# Mutating an antibody Fv against a bacterial DUF3791 protein

A phenylalanine sits on a helix among acidic and aliphatic side chains, near the C terminus of a small bacterial DUF3791 domain-containing protein. That protein is the target, and the binder is an antibody Fv. All structures here are models, so read every effect on binding as computed rather than measured.

Target: MSKISFVSFCIEYYAKHIGKTSDEVYELFKREKVIELLESDYDDLHGMGMEYLMQFIDEYLGVA

Starting Fv: VH: EVQLLESGPELVRLGASVKVSCKASGYNFIGFAIYWVKQSHGKSLEWIGYIFPAIRRTSYNQKFKGKATLTVDKSSSTAFMHLNSLTSEDSAVYYCARYESGTEDGPPKFYWGQGTSVTVSS VL: DIVMTQAAPSVPVTPGESVSISCRSSKSVVNILGYTVLYWFLQRPGQSPQLLIYRVSNRASGVPDRFSGSGSGTAFTLRISKVEAEDVGVYYCMQGAQRPYTFGGGTKLDVK

Folding the sequences together gives this model.
């Protein structure tokens, strides 16, 4: 899986996770630098399950 | 059934260190963050920080940076909190908790340990 | 840091009566997703905290209908109708909108 595909996958799944559109989540991730986070931690993250990734992103964003 | 079992009560000297353990069972330990919370006697709860076990990513309340260090042992499914340079103000009950944020599909969930009492004596 | 204030340290109540517990935040507790992240916890004597209410007004799993939450802006209320003896304990509000996450000072419900 490429970094681009990984980031796109996280955007789509997170959109379902919080009940928003993928476009809204892309803008959120861009604004909050989540894309940079996912790219920088790619080696550690891309093998994790989606539930783990959704909680990881939630904690980064400060969603509790 | 998700369970977090904390280590037993600690009586420790001023200036010493203590390590509290939090053993998880009933779920995939590396898949969820572990939070740590302090409750001083007769006082409210304070968030210390969390650790993501899979990549050992931590975040600390600035108040506890330098005081607390969070680690995990993946092979034993155990989280640890190390407190250094203990003072009387560190006497408290310390909780570990697994937290799962809520979504449209369900509420957030908290699974708490039973608490570890730490008493710092002179 | 967002300061959470529960002005009443304790409230006496007789079983069967209703009671309200107030919580105020020093700042907005709306997170970057637009959710008002205000929780209510109960800590019964000798027990760990348990979640009662999340996001202002939603009951957690297994929480009886007599517990309800309300509020807006920076002012929030937990209401307990028909208080039972098992409701004894300390009630905490908590914000999860901004790190560090912070708790109110607690309100002890003194059930006679």
């Amino acid at each position: 899986m490429s970094k681009i595909s990984f980031v796109s996958f996280c955007i789509e799944y997170y959109a379902k996770h919080i009940g928003k559109t993928s476009d809204e989540v892309y803008e959120l991730f861009k604004r909050e630098k989540v894309i940079e986070l996912l790219e920088s931690d790619y080696d550690d993250l891309h093998g994790m399950g989606m539930e783990y990734l959704m909680q990881f992103i939630d904690e980064y964003l400060g969603v509790a | 059934e998700v369970q977090l079992l904390e280590s037993g009560p600690e009586l420790v000297r001023l200036g010493a260190s203590v390590k509290v353990s939090c053993k998880a069972s009933g779920y995939n330990f590396i898949g969820f963050a572990i939070y740590w919370v302090k409750q001083s006697h007769g006082k409210s709860l304070e968030w210390i920080g969390y650790i993501f076990p899979a990549i050992r990513r931590t975040s600390y309340n600035q108040k506890f940076k330098g005081k607390a260090t969070l680690t995990v042992d993946k092979s034993s499914s155990t989280a640890f909190m190390h407190l250094n340079s203990l003072t009387s103000e560190d006497s408290a009950v310390y909780y570990c908790a697994r937290y799962e944020s809520g979504t449209e599909d369900g509420p957030p969930k908290f699974y708490w340990g039973q608490g570890t009492s730490v008493t710092v004596s002179s | 840091d967002i300061v959470m204030t529960q002005a009443a340290p304790s409230v006496p109540v007789t079983p069967g009566e209703s009671v309200s517990i107030s919580c105020r935040s020093s700042k907005s507790v709306v997170n970057i997703l637009g959710y008002t992240v205000l929780y209510w916890f109960l800590q019964r004597p000798g027990q760990s905290p348990q979640l009662l209410i999340y996001r202002v007004s939603n009951r957690a799993s297994g929480v009886p209908d007599r517990f309800s939450g309300s509020g807006s802006g920076t002012a929030f209320t937990l209401r307990i109708s028909k208080v039972e003896a098992e409701d004894v304990g300390v009630y905490y509000c908590m914000q999860g909108a901004q790190r560090p996450y912070t708790f109110g000072g607690g309100t002890k419900l003194d059930v006679k």

Binder residues carry HC (heavy chain) or LC (light chain), and target residues have no chain label. Numbering is sequential along each chain. Each variant is compared with the template, meaning the best design so far.

## The light chain and the target's tail

The first variant puts isoleucine in place of LC Asn31 and tryptophan in place of LC Tyr35, which is expected to hurt. In the template, the asparagine grazes Val63 and the tyrosine hydrogen bonds to the Ile18 backbone. Tryptophan lacks that hydroxyl, but the variant cannot be placed reliably on the target, so the cause is uncertain.

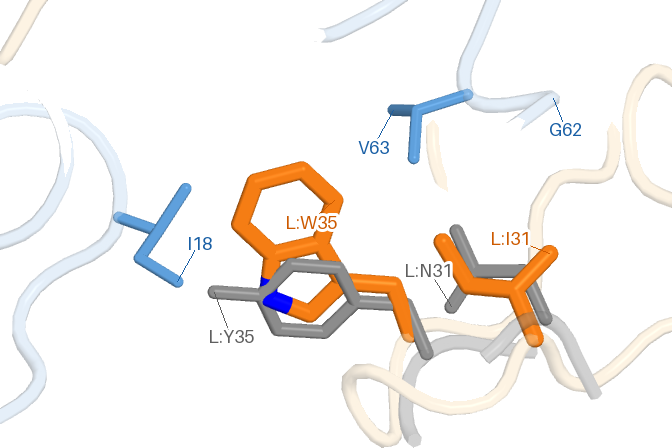
Isoleucine in place of LC Asn31 and tryptophan in place of LC Tyr35 near Ile18, Gly62 and Val63, with old side chains gray, new ones orange and target residues blue. In every panel, a dashed line is a polar contact in that particular model; only those that persist from model to model count as bonds in the text.

Arginine in place of HC Gly31, with proline in place of LC Gly96, is expected to make little difference. The arginine only brushes Gly49 and Tyr52. The proline settles against Ala64 while LC Tyr39 stops packing there, possibly an even trade. Neither is kept.

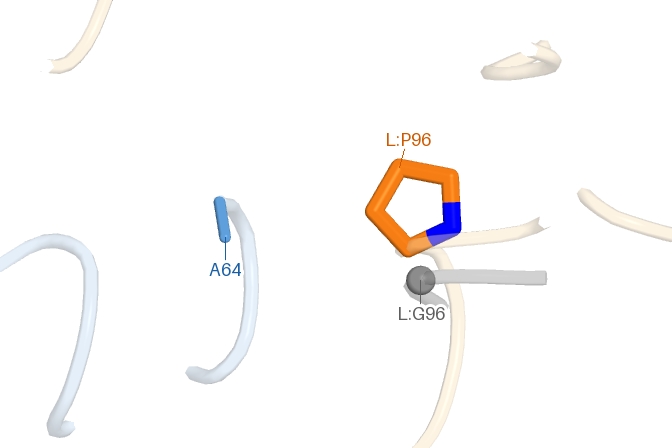
Proline in place of LC Gly96, beside Ala64.

Phenylalanine in place of LC Arg99 and methionine in place of LC Tyr101 are together expected to hurt. The original arginine hydrogen bonds to the Glu59 backbone, and the tyrosine lies against Ala64. A phenylalanine side chain cannot donate that bond, though without a trustworthy model of this complex the explanation is tentative.

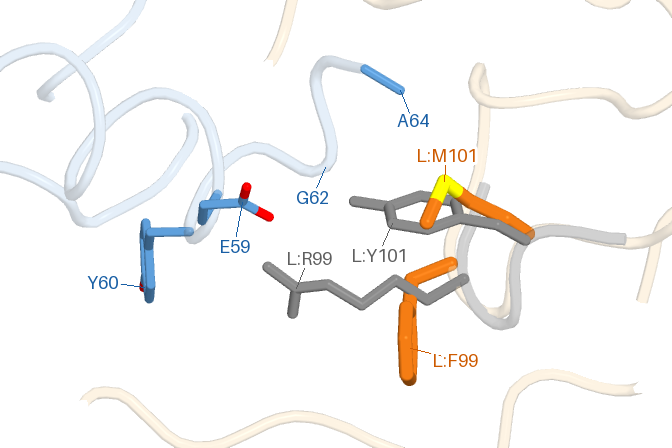
Phenylalanine in place of LC Arg99 and methionine in place of LC Tyr101, near Glu59, Tyr60 and Ala64.

## The Phe56 patch and the Leu28 patch

Valine in place of HC Ala54 is expected to help greatly. In this CDR-H2 position, alanine hardly reaches Met48, whereas valine packs against Asp44, Leu45, Met48 and Phe56. Its two extra methyl groups probably fill space over a largely hydrophobic surface. HC Ile55 also gains contact with Leu45, and HC Tyr99 with Glu59. This variant becomes the template.

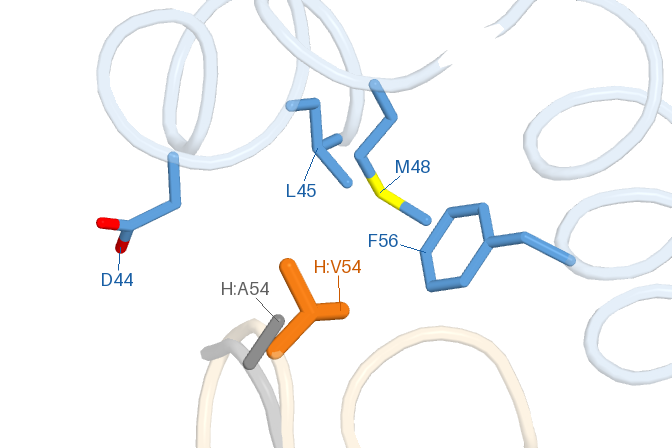
Valine in place of HC Ala54 among Asp44, Leu45, Met48 and Phe56, with the old binder laid onto the new pose.

Threonine in place of HC Ile55, with glutamine in place of HC Glu100, is expected to help. Threonine keeps isoleucine's contacts with Asp41, Leu45 and Phe56, dropping Asp44 in this model. A small polar side chain may better suit this border between acidic and greasy surface. HC position 100 skims Gln55 either way, although glutamine removes a negative charge near an acidic site. Both mutations carry forward.

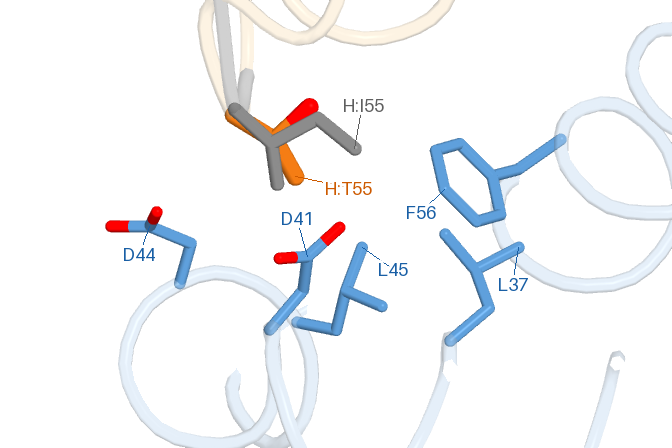
Threonine in place of HC Ile55, near Asp41, Asp44, Leu45 and Phe56.

With serine in place of HC Gly106 and valine in place of LC Ile32, the change is expected to help. Neither glycine nor serine holds a target contact, and valine meets Leu28, Glu32 and Leu61 just as isoleucine does. Elsewhere, HC Val54 loses Leu45 and LC Leu33 loses Ile18, so the contacts do not explain the gain. Both mutations join the template.

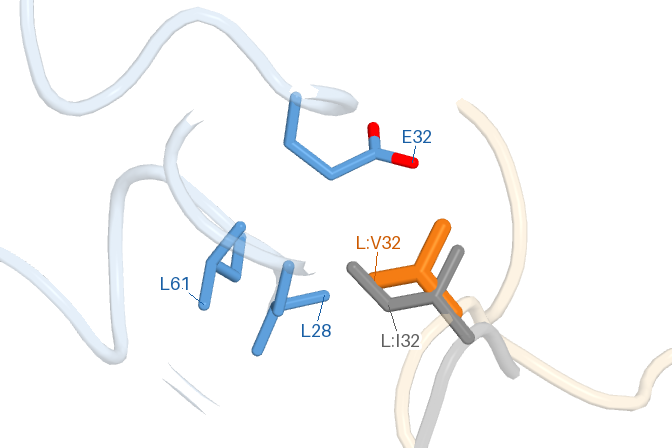
Valine in place of LC Ile32, against Leu28, Glu32 and Leu61.

## CDR-H2 and CDR-H3

Isoleucine in place of HC Thr55, a reversion, is expected to hurt. Both side chains now touch Asp41, Asp44, Leu45 and Phe56, while the variant loses HC Tyr35's packing against Glu59. This isolates a preference for threonine, plausibly because its hydroxyl is more comfortable beside the aspartates. Threonine stays.

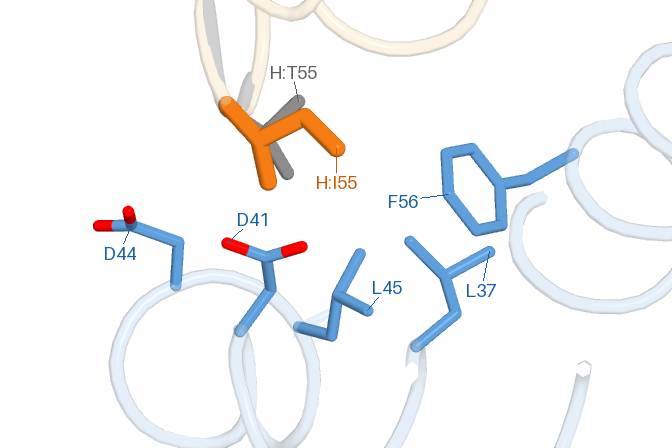
Isoleucine in place of HC Thr55, near Asp41, Asp44, Leu45 and Phe56.

Proline in place of HC Gly102 and leucine in place of HC Pro108 are expected to be roughly neutral. The original residues have no lasting target contact. Both replacements graze Ala64, and the new proline also brushes His17. HC Ile30 picks up Met48, but packing is lost between HC Ser101 and Asp58 and between LC Val37 and Ala64. The template is unchanged.

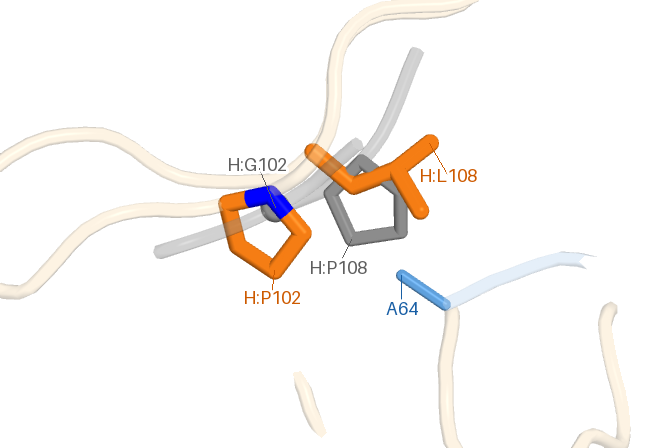
Proline in place of HC Gly102 and leucine in place of HC Pro108, near Ala64.

Alanine in place of HC Val54, another reversion, is expected to hurt. Alanine still meets Met48 but falls short of Asp44 and Phe56, and HC Phe52 loses contact with Glu59. This supports the idea that a single methyl group leaves the patch underfilled, and valine is retained.

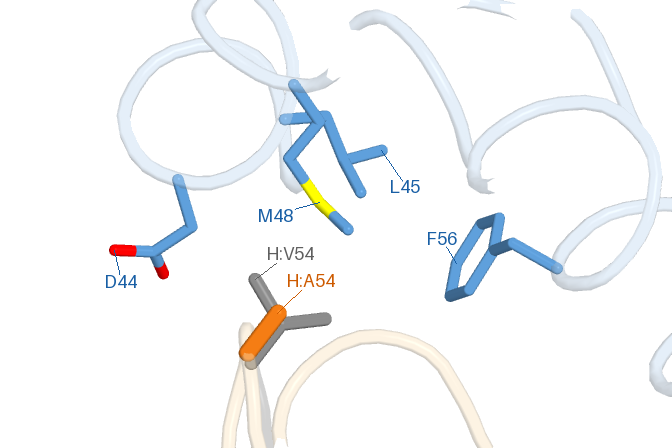
Alanine in place of HC Val54, with Asp44, Leu45, Met48 and Phe56.

## Around Glu59 and Val63

Glutamate in place of LC Tyr101 is expected to leave binding about the same. In this template, tyrosine rests on Val63 and hydrogen bonds to its backbone. Glutamate makes no persistent contact, while LC Leu33 regains Ile18. The tyrosine's interactions therefore look dispensable or easily offset, but the mutation is not adopted.

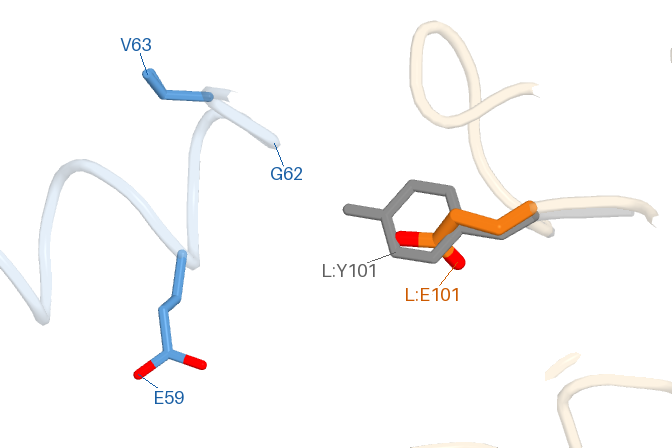
Glutamate in place of LC Tyr101, near Glu59, Gly62 and Val63.

Glycine in place of LC Leu33, paired with tyrosine in place of LC Arg99, is expected to hurt badly. Leucine's packing against Leu28 disappears, as do arginine's hydrogen bonds to the Glu59 and Tyr60 backbone, and neither replacement engages the target. Arginine suits the exposed carbonyls at a helix end. Both variants that remove it fare worse, which suggests that it matters, but neither changes it alone.

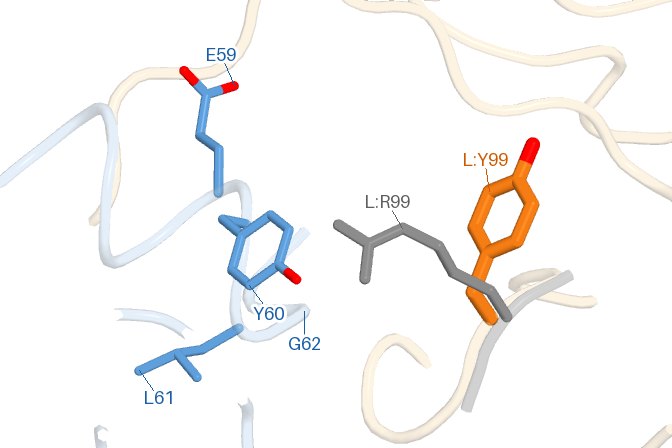
Tyrosine in place of LC Arg99, near Glu59, Tyr60, Leu61 and Gly62.

Combining methionine in place of HC Tyr35 with isoleucine in place of HC Val54 is expected to hurt severely. Tyrosine hydrogen bonds to Glu59 and packs against Glu59 and Val63, and methionine preserves none of this. Isoleucine keeps Asp44 and Met48 but loses Phe56, despite being larger than valine. The missing hydroxyl, a poorer fit in CDR-H2, or both could be responsible.

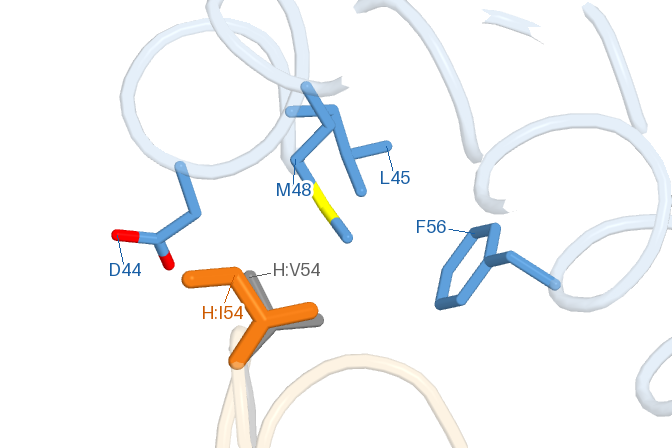
Isoleucine in place of HC Val54, with Asp44, Leu45, Met48 and Phe56.

## CDR-H1 and CDR-L1

Tyrosine in place of HC Phe32, with proline in place of HC Gly102, is expected to have little effect. Either aromatic ring lies against Tyr52 and Gln55, so the added hydroxyl seems tolerated. Proline reaches Ala64, which glycine does not, with no evident benefit. The template stands.

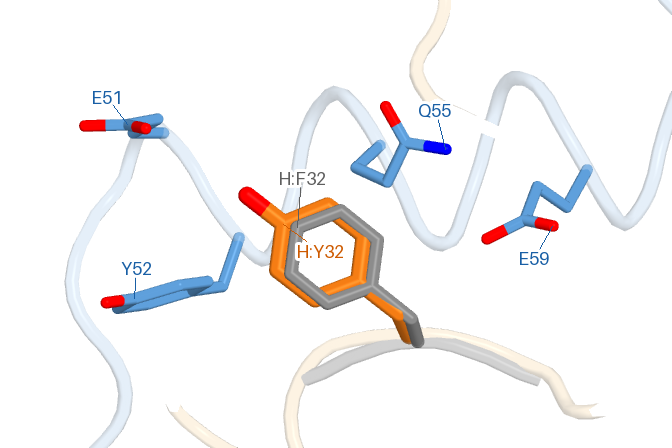
Tyrosine in place of HC Phe32, near Glu51, Tyr52, Gln55 and Glu59.

Arginine in place of HC Gly31 plus isoleucine in place of HC Phe32 is expected to hurt a great deal. Arginine turns glycine's glancing contact with Tyr52 into packing and a backbone hydrogen bond. Isoleucine, however, gives up the ring's contacts with Tyr52 and Gln55 and merely skims Glu59. HC Asn28 also stops packing against Tyr52, and HC Tyr35 loses its hold on Glu59. Since the same arginine is tolerated in an earlier variant, losing the ring is the likelier cause.

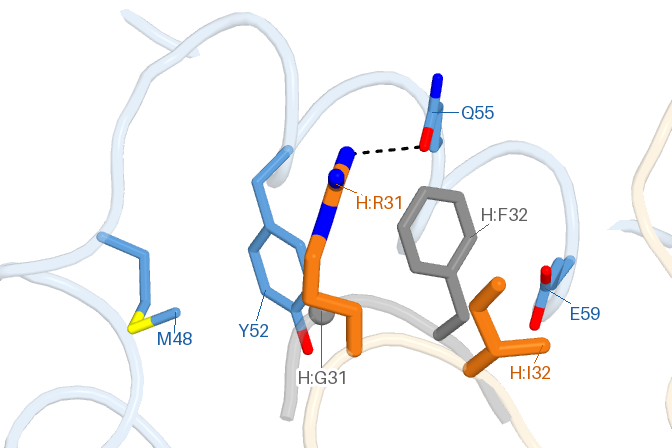
Arginine in place of HC Gly31 and isoleucine in place of HC Phe32, near Met48, Tyr52, Gln55 and Glu59.

Glycine in place of both LC Asn31 and LC Tyr39 is expected to change little. Asparagine's faint contact with Ala64 goes, along with tyrosine's packing against Val63 and its bond to that backbone. LC Leu33 also loses Leu28, while HC Tyr99 gains packing against Ala64, perhaps in compensation. Neither glycine is carried forward.

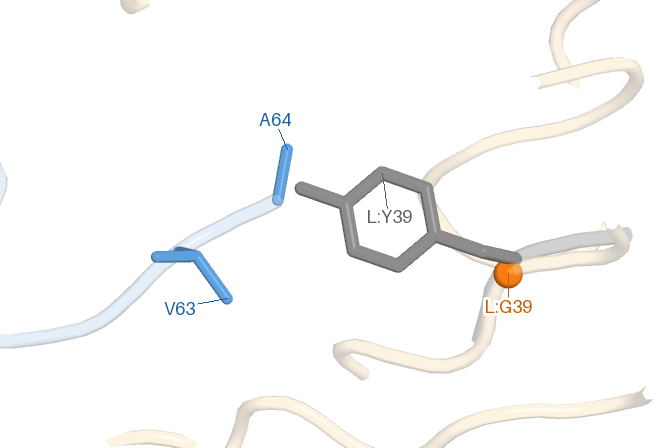
Glycine in place of LC Tyr39, beside Val63 and Ala64.

Isoleucine in place of HC Asn28, with leucine in place of LC Val29, is expected to hurt. Isoleucine still lies against Tyr52 but cannot make asparagine's hydrogen bond to it. LC position 29 stays off the target with either residue. The lost bond is the simpler explanation, though an effect on CDR-L1 shape is possible.

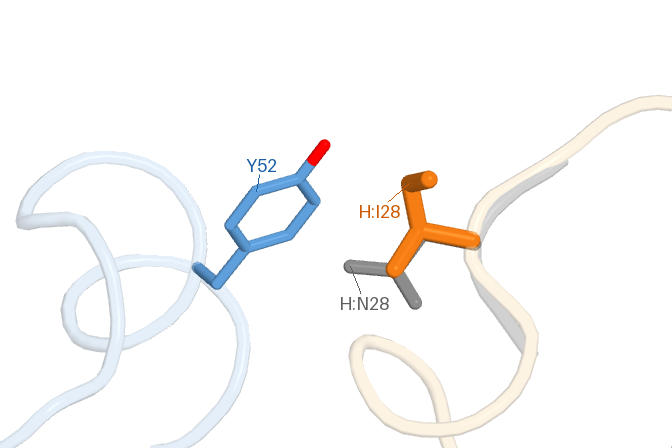
Isoleucine in place of HC Asn28, beside Tyr52.

## The whole interface

The best design overall has valine in place of HC Ala54, threonine in place of HC Ile55, glutamine in place of HC Glu100, serine in place of HC Gly106 and valine in place of LC Ile32. It is predicted to bind far better than the starting Fv, and its interface is modeled with confidence.

Best design: VH: EVQLLESGPELVRLGASVKVSCKASGYNFIGFAIYWVKQSHGKSLEWIGYIFPVTRRTSYNQKFKGKATLTVDKSSSTAFMHLNSLTSEDSAVYYCARYQSGTEDSPPKFYWGQGTSVTVSS VL: DIVMTQAAPSVPVTPGESVSISCRSSKSVVNVLGYTVLYWFLQRPGQSPQLLIYRVSNRASGVPDRFSGSGSGTAFTLRISKVEAEDVGVYYCMQGAQRPYTFGGGTKLDVK

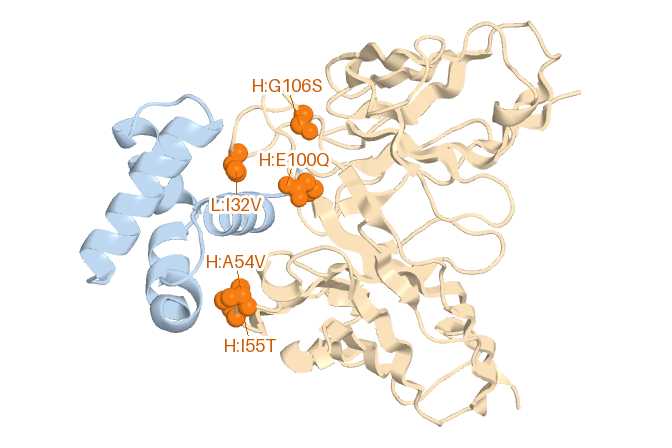
The whole complex, with the target pale blue, the binder pale orange and side chains that differ from the start as orange spheres.

The predictions most clearly favor two features of CDR-H2, each tested alone: valine at HC 54 to cover Met48 and Phe56, and a small polar threonine at HC 55 beside Asp41 and Asp44. The other retained mutations are never isolated.

Paired mutations suggest keeping an aromatic ring at HC 32 against Tyr52 and Gln55, along with hydrogen bonds from HC Asn28 to Tyr52, HC Tyr35 to Glu59, and LC Arg99 to the Glu59 and Tyr60 backbone. The contacts of LC Tyr39 and LC Tyr101 with Val63 appear more forgiving.

The predictions argue against alanine at HC 54, isoleucine at HC 55, and replacing the side chains that bond to Tyr52 and Glu59 with hydrophobic ones. Extra contact with Ala64 brings no evident gain. What they favor is a close fit over the Phe56 patch, with polar partners for the acidic residues around it.